The target was a nuclease-related domain-containing protein from Paenibacillus thiaminolyticus.

Target sequence: MEKLCLHDVRVEYEDYVAQLDFVVISNKFTCILETKKLSGNITIDQDGNFVRTLKNRYGKEYKEGIYSPITQNARHIDIIKYVLSKELKINNMPILSLVVMANPKTIINKYRCPEEIEKSIIKYDQIKVTLAKISE

Starting nanobody, numbered sequentially along the chain: DVQLVESGGGLVQPGGSLRLSCAASGDLSRFYLAGWYRQAPGKQRELVATISSGGSTNYADSVKGRFTISRDNAKNTVYLQMNSLRPEDTAVYYCNAARLRPYGFFDHYWGQGTLVTVSS

Computed backbone of the complex, before any changes:
């Protein structure tokens, strides 16, 4: 079996609970896919801030910072590494988390975004290609 | 290749204040997430506070309103200001930083810890 995909995975560690949208497991890695359905267009600045462009009731554009899904992913990965090591004695499994922008109409501006952030955020149609690149 | 060194721990009375510092040997601006964890005797390590490269913060419920995390990338330092300290805040405090790699991988780095004791 090359890959196994699990949906709606709940991982608990003491008082911390992680609810994961999709987990892809292969012999080379474990990948968490965190899907986000966001309105408005997204800009990711050079410091890694996620900024959403919205319109107020008068039609004027304004910007709003949002909680970074990459921060959430970092915390999820830390918990999963702990559980794999402590409960299953698995210490050598690469674990990664990708943010998947599920709305096909969302425009993501990454012009000044650091490469590591840029390559951690993908659109839904890029999942298969991205996982293939990681497998090489 | 990156070292984190905590300082500022010590003995303090209940209700007192203490400021922890975490100096990074490398460029802190390359770390997406930095934070503080603590471990009390006989307990597992728990999250205290995090701060992202963009300045977004998150706190454990037990410290909200009393603790403030900040970072100064020019000084390669992360701070934890602890006010209204309680005996249950007694723990070894660990600095943590996470470097994001392409495709959602993280490298995590830990300091050696600094002891905070809150006692009358």
């Amino acid at each position: 079996m090359e890959k196994l995909c699990l949906h709606d995975v709940r991982v608990e560690y003491e008082d911390y609970v992680a609810q994961l949208d999709f987990v892809v497991i292969s012999n080379k890695f474990t990948c968490i896919l965190e899907t986000k359905k966001l309105s408005g267009n997204i800009t990711i600045d050079q410091d890694g801030n996620f900024v959403r462009t919205l319109k107020n009731r008068y039609g004027k554009e304004y910007k709003e910072g949002i909680y970074s899904p990459i921060t959430q992913n970092a915390r999820h990965i830390d918990i999963i590494k702990y559980v794999l090591s402590k409960e299953l004695k698995i210490n050598n499994m690469p674990i990664l988390s990708l943010v998947v922008m599920a709305n096909p109409k969302t425009i993501i501006n990454k012009y000044r975004c650091p490469e590591e952030i840029e390559k951690s955020i993908i659109k839904y149609d890029q999942i298969k290609v991205t996982l293939a690149k990681i497998s090489e | 290749d990156v070292q984190l060194v905590e300082s500022g721990g010590g003995l303090v009375q209940p209700g007192g204040s203490l400021r922890l510092s975490c100096a990074a040997s490398g460029d802190l601006s390359r770390f997406y997430l930095a934070g503080w964890y603590r471990q009390a005797p006989g307990k597992q390590r728990e999250l205290v506070a995090t701060i992202s490269s963009g300045g977004s913060t998150n706190y454990a419920d037990s410290v909200k309103g009393r603790f403030t995390i900040s970072r100064d990338n020019a000084k390669n330092t992360v701070y934890l200001q602890m006010n209204s300290l309680r005996p249950e805040d007694t723990a070894v405090y660990y600095c943590n930083a996470a470097r994001l790699r392409p495709y959602g991988f993280f490298d995590h780095y830990w300091g050696q810890g600094t002891l905070v004791t809150v006692s009358s």

Every structure and every verdict on binding here came from computation, not from experiment.

We began in the binder's CDR3 with Y103I, which replaced an aromatic ring with a branched aliphatic side chain. The starting design could not be placed reliably on the target, so Y103 had no known partners. The predicted effect on binding was negative. The variant had no dependable placement either, leaving no contacts to explain the drop, and we kept the starting design.

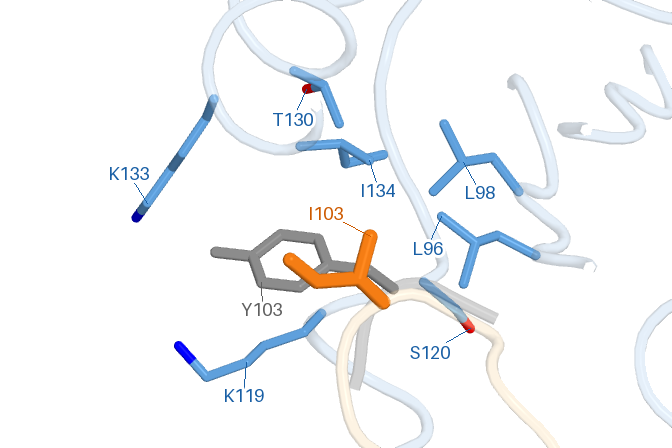
Y103I with target residues including L96, L98, K119 and I134, with the old side chain in gray, the new one in orange and the target's residues in blue. Here and below, any dashes link polar atoms that lie close in one sampled model; only those that persist from model to model count as bonds in the text.

Next door, G104W put the largest side chain where there had been none, again with no contacts to go on. If we took this change, the best design so far was expected to remain the better binder. The position of the nanobody stayed uncertain. Tryptophan may have restricted the loop, but that was only a guess.

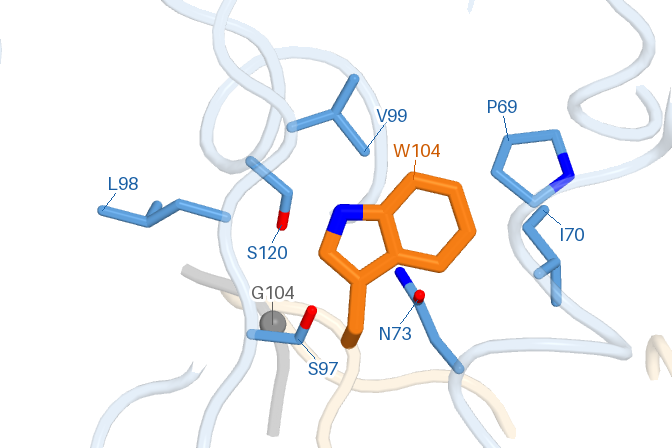
G104W with target residues including I70, N73, S97 and S120.

In CDR1, Y32E/L33Y exchanged a tyrosine for an acid and a leucine for a tyrosine. Neither original residue had an established contact. Modeling suggested that the binder lost affinity for the target. No convincing complex emerged, and we could not tell which change was responsible.

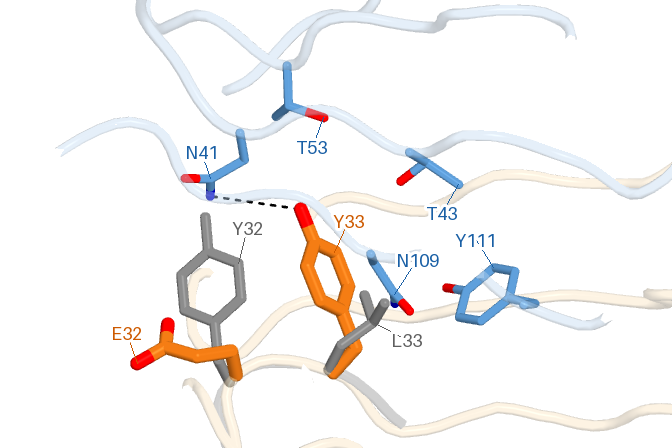
Y32E/L33Y with target N41, T43, T53, N109 and Y111, with the old binder laid onto the new pose.

Back in CDR3, L100F enlarged a hydrophobic residue whose partners were likewise unknown. With it, the binder's predicted hold on the target loosened. The docking remained unsettled and offered no explanation.

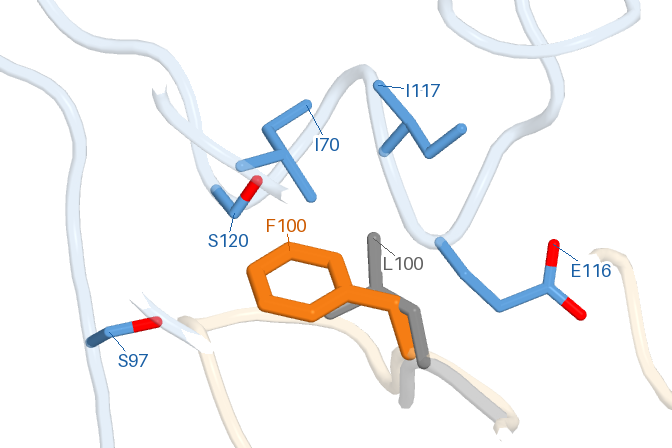
L100F with target residues including I70, E116 and I117.

S53T/F106Y added a methyl group in CDR2 and a hydroxyl in CDR3, at positions with no assignable contacts. The computed effect on binding was about neutral. These conservative changes left the binding mode unresolved, and we stayed with the starting design.

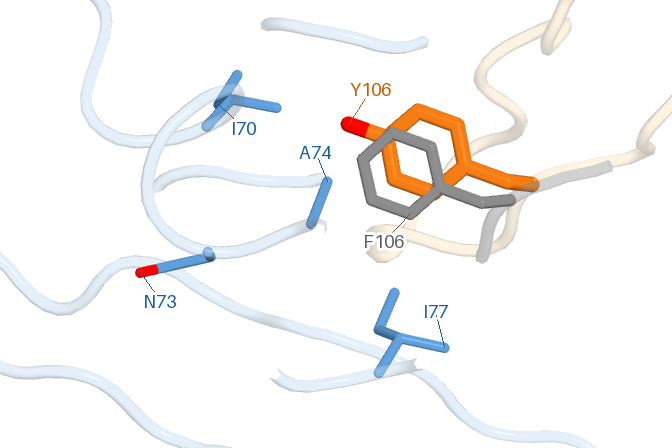
F106Y with target I70, N73, A74 and I77.

Then came F105L, which traded another CDR3 ring with no known partner for a smaller hydrophobic side chain. With this change, the best design so far was predicted to be outperformed by a wide margin. Now we had a credible complex. Binder L105 rested against L96 on a target strand, while the backbone of binder G104 paired with that of target S97. Leucine may have helped the loop settle along the strand, although its modest contact hardly explained so large a gain. We carried F105L forward.

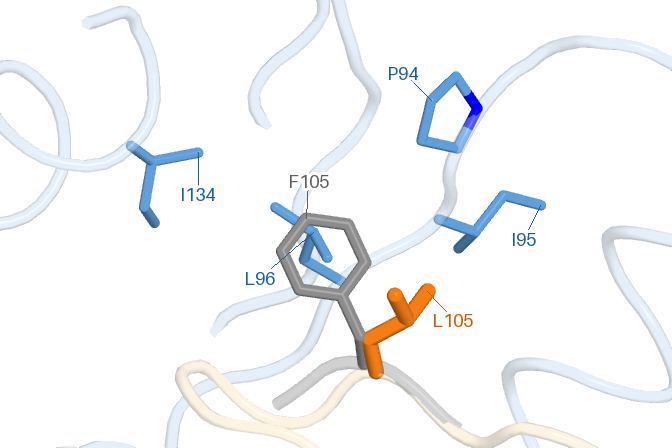
F105L with target P94, I95, L96 and I134.

On that background we tried S53R/G104L. Binder S53 had hydrogen-bonded to the backbone of target D47. G104, besides its backbone pairing, had used its main chain to hydrogen-bond to target S97 and S120. Modeling suggested that the binder lost affinity. R53 only grazed target Q46, D47 and P114. L104 pressed against target I70, N73, S97 and S120, but its hydrogen bonds to S97 were gone, and binder L33 and L100 lost contact with target T71 and I70, respectively. The leucine plausibly pushed the loop out of position, though this pair alone could not establish that. We kept neither change.

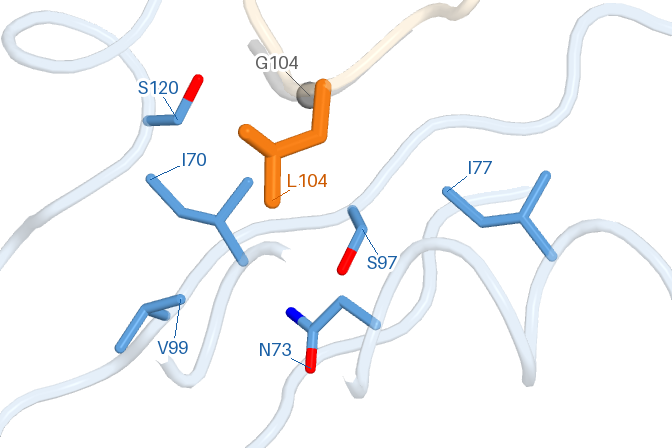
G104L with target residues including I70, N73, S97 and S120.

R101N shortened and neutralized a CDR3 arginine that had only brushed target E116 and S120. The predicted hold on the target loosened sharply, and the complex could no longer be placed with confidence. Such faint contacts did not account for the loss. Perhaps asparagine altered the loop's preferred shape. We left it out.

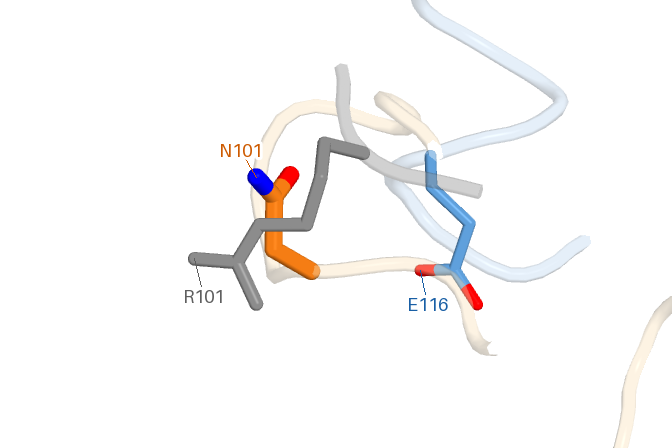
R101N with target E116, with the variant laid onto the earlier design's pose.

We then took S53R by itself, again replacing the serine that bonded to the backbone of target D47. The predicted effect on binding was positive. This time the arginine lay against D47, formed salt bridges with target D47 and E116, and hydrogen-bonded to the backbone of target Q46. Binder Y32 also gained a hydrogen bond to target T71, while some packing elsewhere was lost. A long, positive side chain seemed well suited to this acidic patch, and the result pointed to G104L as the liability in the earlier pair. S53R joined F105L in the best design so far.

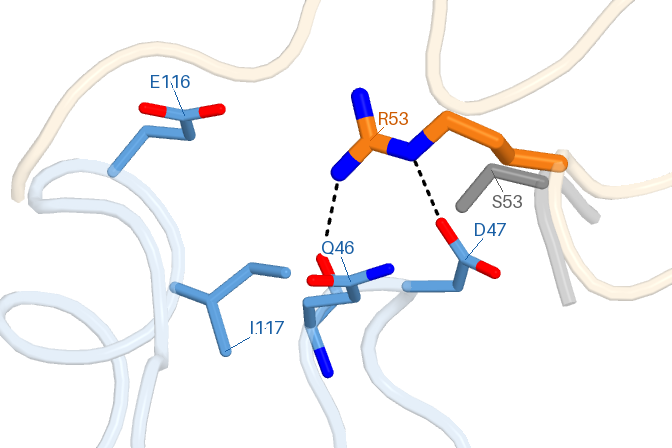
S53R with target Q46, D47, E116 and I117.

G104N placed a polar side chain on the glycine whose backbone bonded to target S97 and S120. If we adopted it, the best design so far was expected to remain much the better binder. The asparagine found plenty of partners, hydrogen-bonding to S97 and the backbone of target I70 and touching I70 and I77. But the backbone pairing with S97 disappeared, as it had with leucine, and binder F106 came away from target I77. New side-chain contacts apparently could not repay the loss of a close main-chain fit, so glycine stayed.

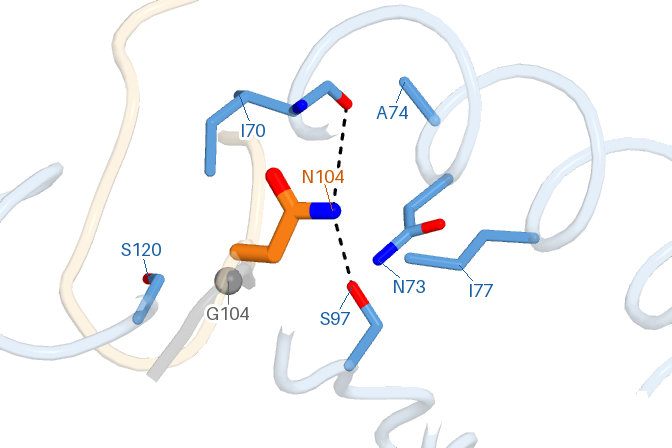
G104N with target residues including I70, I77, S97 and S120.

L105F restored the original phenylalanine in place of the leucine lying against target L96. Modeling suggested that the binder roughly retained its affinity. The ring touched both L96 and P94 of the target, while binder P102 lost contact with target E115. So with R53 present, either hydrophobic residue served, and the earlier leap was unlikely to reflect a strict need for leucine. We kept L105.

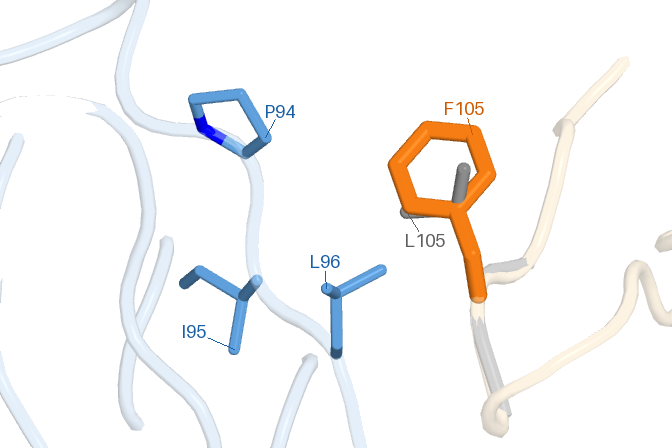
L105F with target P94, I95 and L96.

In CDR1, Y32H replaced a tyrosine that had hydrogen-bonded to target S68 and T71 and nestled against I70 and T71. The binder's predicted hold weakened greatly. No trustworthy placement remained, so we could read no new contacts. Histidine, being shorter and more polar, probably could not supply both the packing and the reach of the tyrosine's hydroxyl. Y32 was retained.

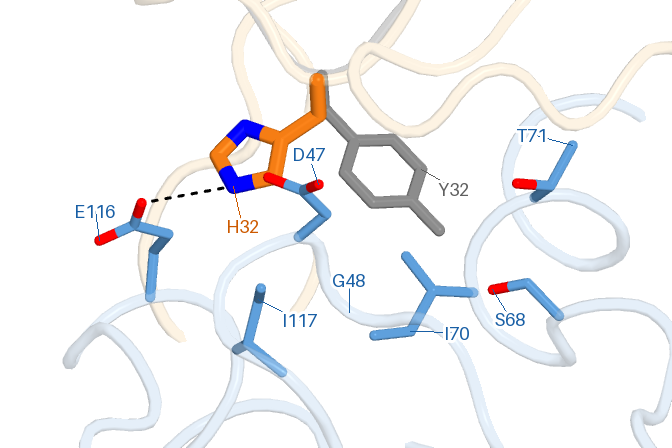
Y32H with target residues including S68, I70 and T71.

L33K/G104D introduced opposite charges. Binder L33 had only skimmed target T71 and A74, whereas G104 still made its backbone bonds to S97 and S120. The computed effect on binding was strongly negative, and the binding mode became uncertain again. An aspartate in the glycine's tight space was a likely culprit, given the other changes there, but the lysine could have contributed too. We discarded both.

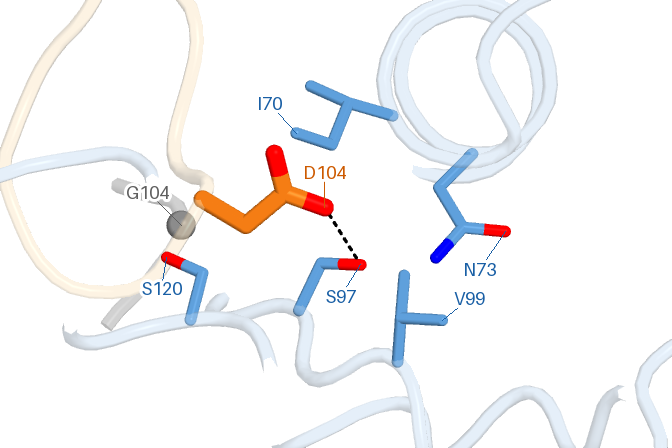
G104D with target residues including I70, N73, S97 and S120.

N58D/R101Q changed a CDR2 asparagine that had lightly touched target R75, together with the CDR3 arginine at the fringe of target E116 and S120. With this pair, the best design so far was predicted to be outperformed. D58 hydrogen-bonded to target Y67 and lay against it, while Q101 remained as peripheral as the arginine had been. A carboxylate accepts a hydrogen bond well from a tyrosine hydroxyl, which offered a plausible reason, but neither change was tested alone. The result also suggested that position 101 did not require a positive charge, despite the loss with asparagine. We carried both forward.

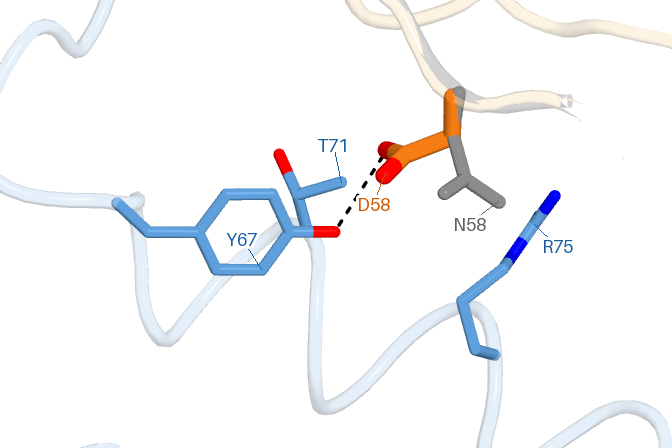
N58D with target Y67, T71 and R75.

Y32R/S52Q replaced the CDR1 tyrosine engaged with target S68, I70 and T71, along with a CDR2 serine that had no lasting contact. Modeling suggested that the binder lost a great deal of affinity. R32 turned to the backbone of target D47, touched I117 and formed a salt bridge with E116, while Q52 hydrogen-bonded to target Y67 and T71. Meanwhile, binder R53 lost its salt bridge to E116, and D58 lost its hydrogen bond to Y67. The newcomers seemed to compete for partners that were already engaged, at the cost of the tyrosine's contacts, though we could not divide the blame. Neither was kept.

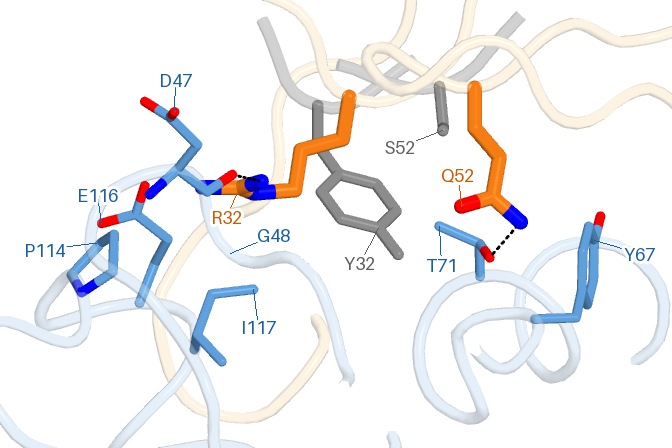
Y32R/S52Q with target residues including D47, Y67, T71, E116 and I117.

The best design overall therefore carried S53R/N58D/R101Q/F105L. It was predicted to bind far better than the start, and its interface was modeled with confidence.

Final sequence: DVQLVESGGGLVQPGGSLRLSCAASGDLSRFYLAGWYRQAPGKQRELVATISRGGSTDYADSVKGRFTISRDNAKNTVYLQMNSLRPEDTAVYYCNAARLQPYGLFDHYWGQGTLVTVSS

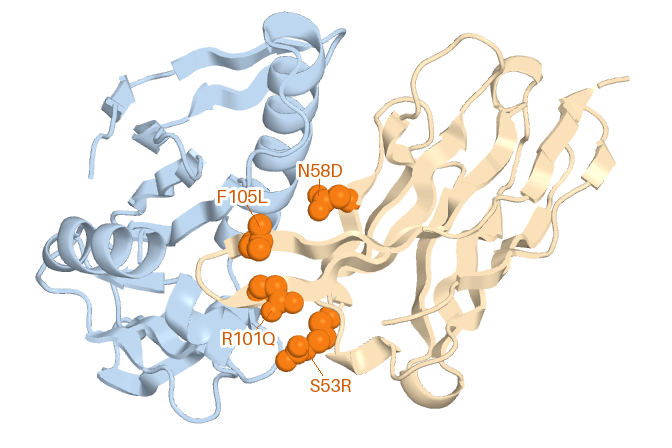
The whole final complex, with the target in pale blue, the binder in pale orange and the side chains that differ from the start as orange spheres.

So what did the predictions favor against this target? At the center was a CDR3 lying along the target's strand, with binder Y103 and G104 bonded backbone to backbone with S97, and only glycine fared well at 104. Hydrophobic side chains surrounded that pairing. Binder L100 met target I70, E116 and I117, P102 met E116 and K119, and Y103 met L98, K119, T130 and I134. Leucine or phenylalanine at 105 covered target L96, and F106 covered A74 and I77.

Around that core, the models favored tyrosine at binder position 32 for target S68, I70 and T71, and arginine at 53 for the acidic D47 and E116. Aspartate at 58, facing target Y67, was favored in combination with glutamine at 101. The framework contributed too, with binder Y37 hydrogen-bonding to target D78, Q44 against Y82 and L47 against R75, although those positions were never varied.

The predictions argued against adding a side chain at 104, replacing Y32, putting asparagine at 101, or introducing polar residues that competed for partners the binder already had.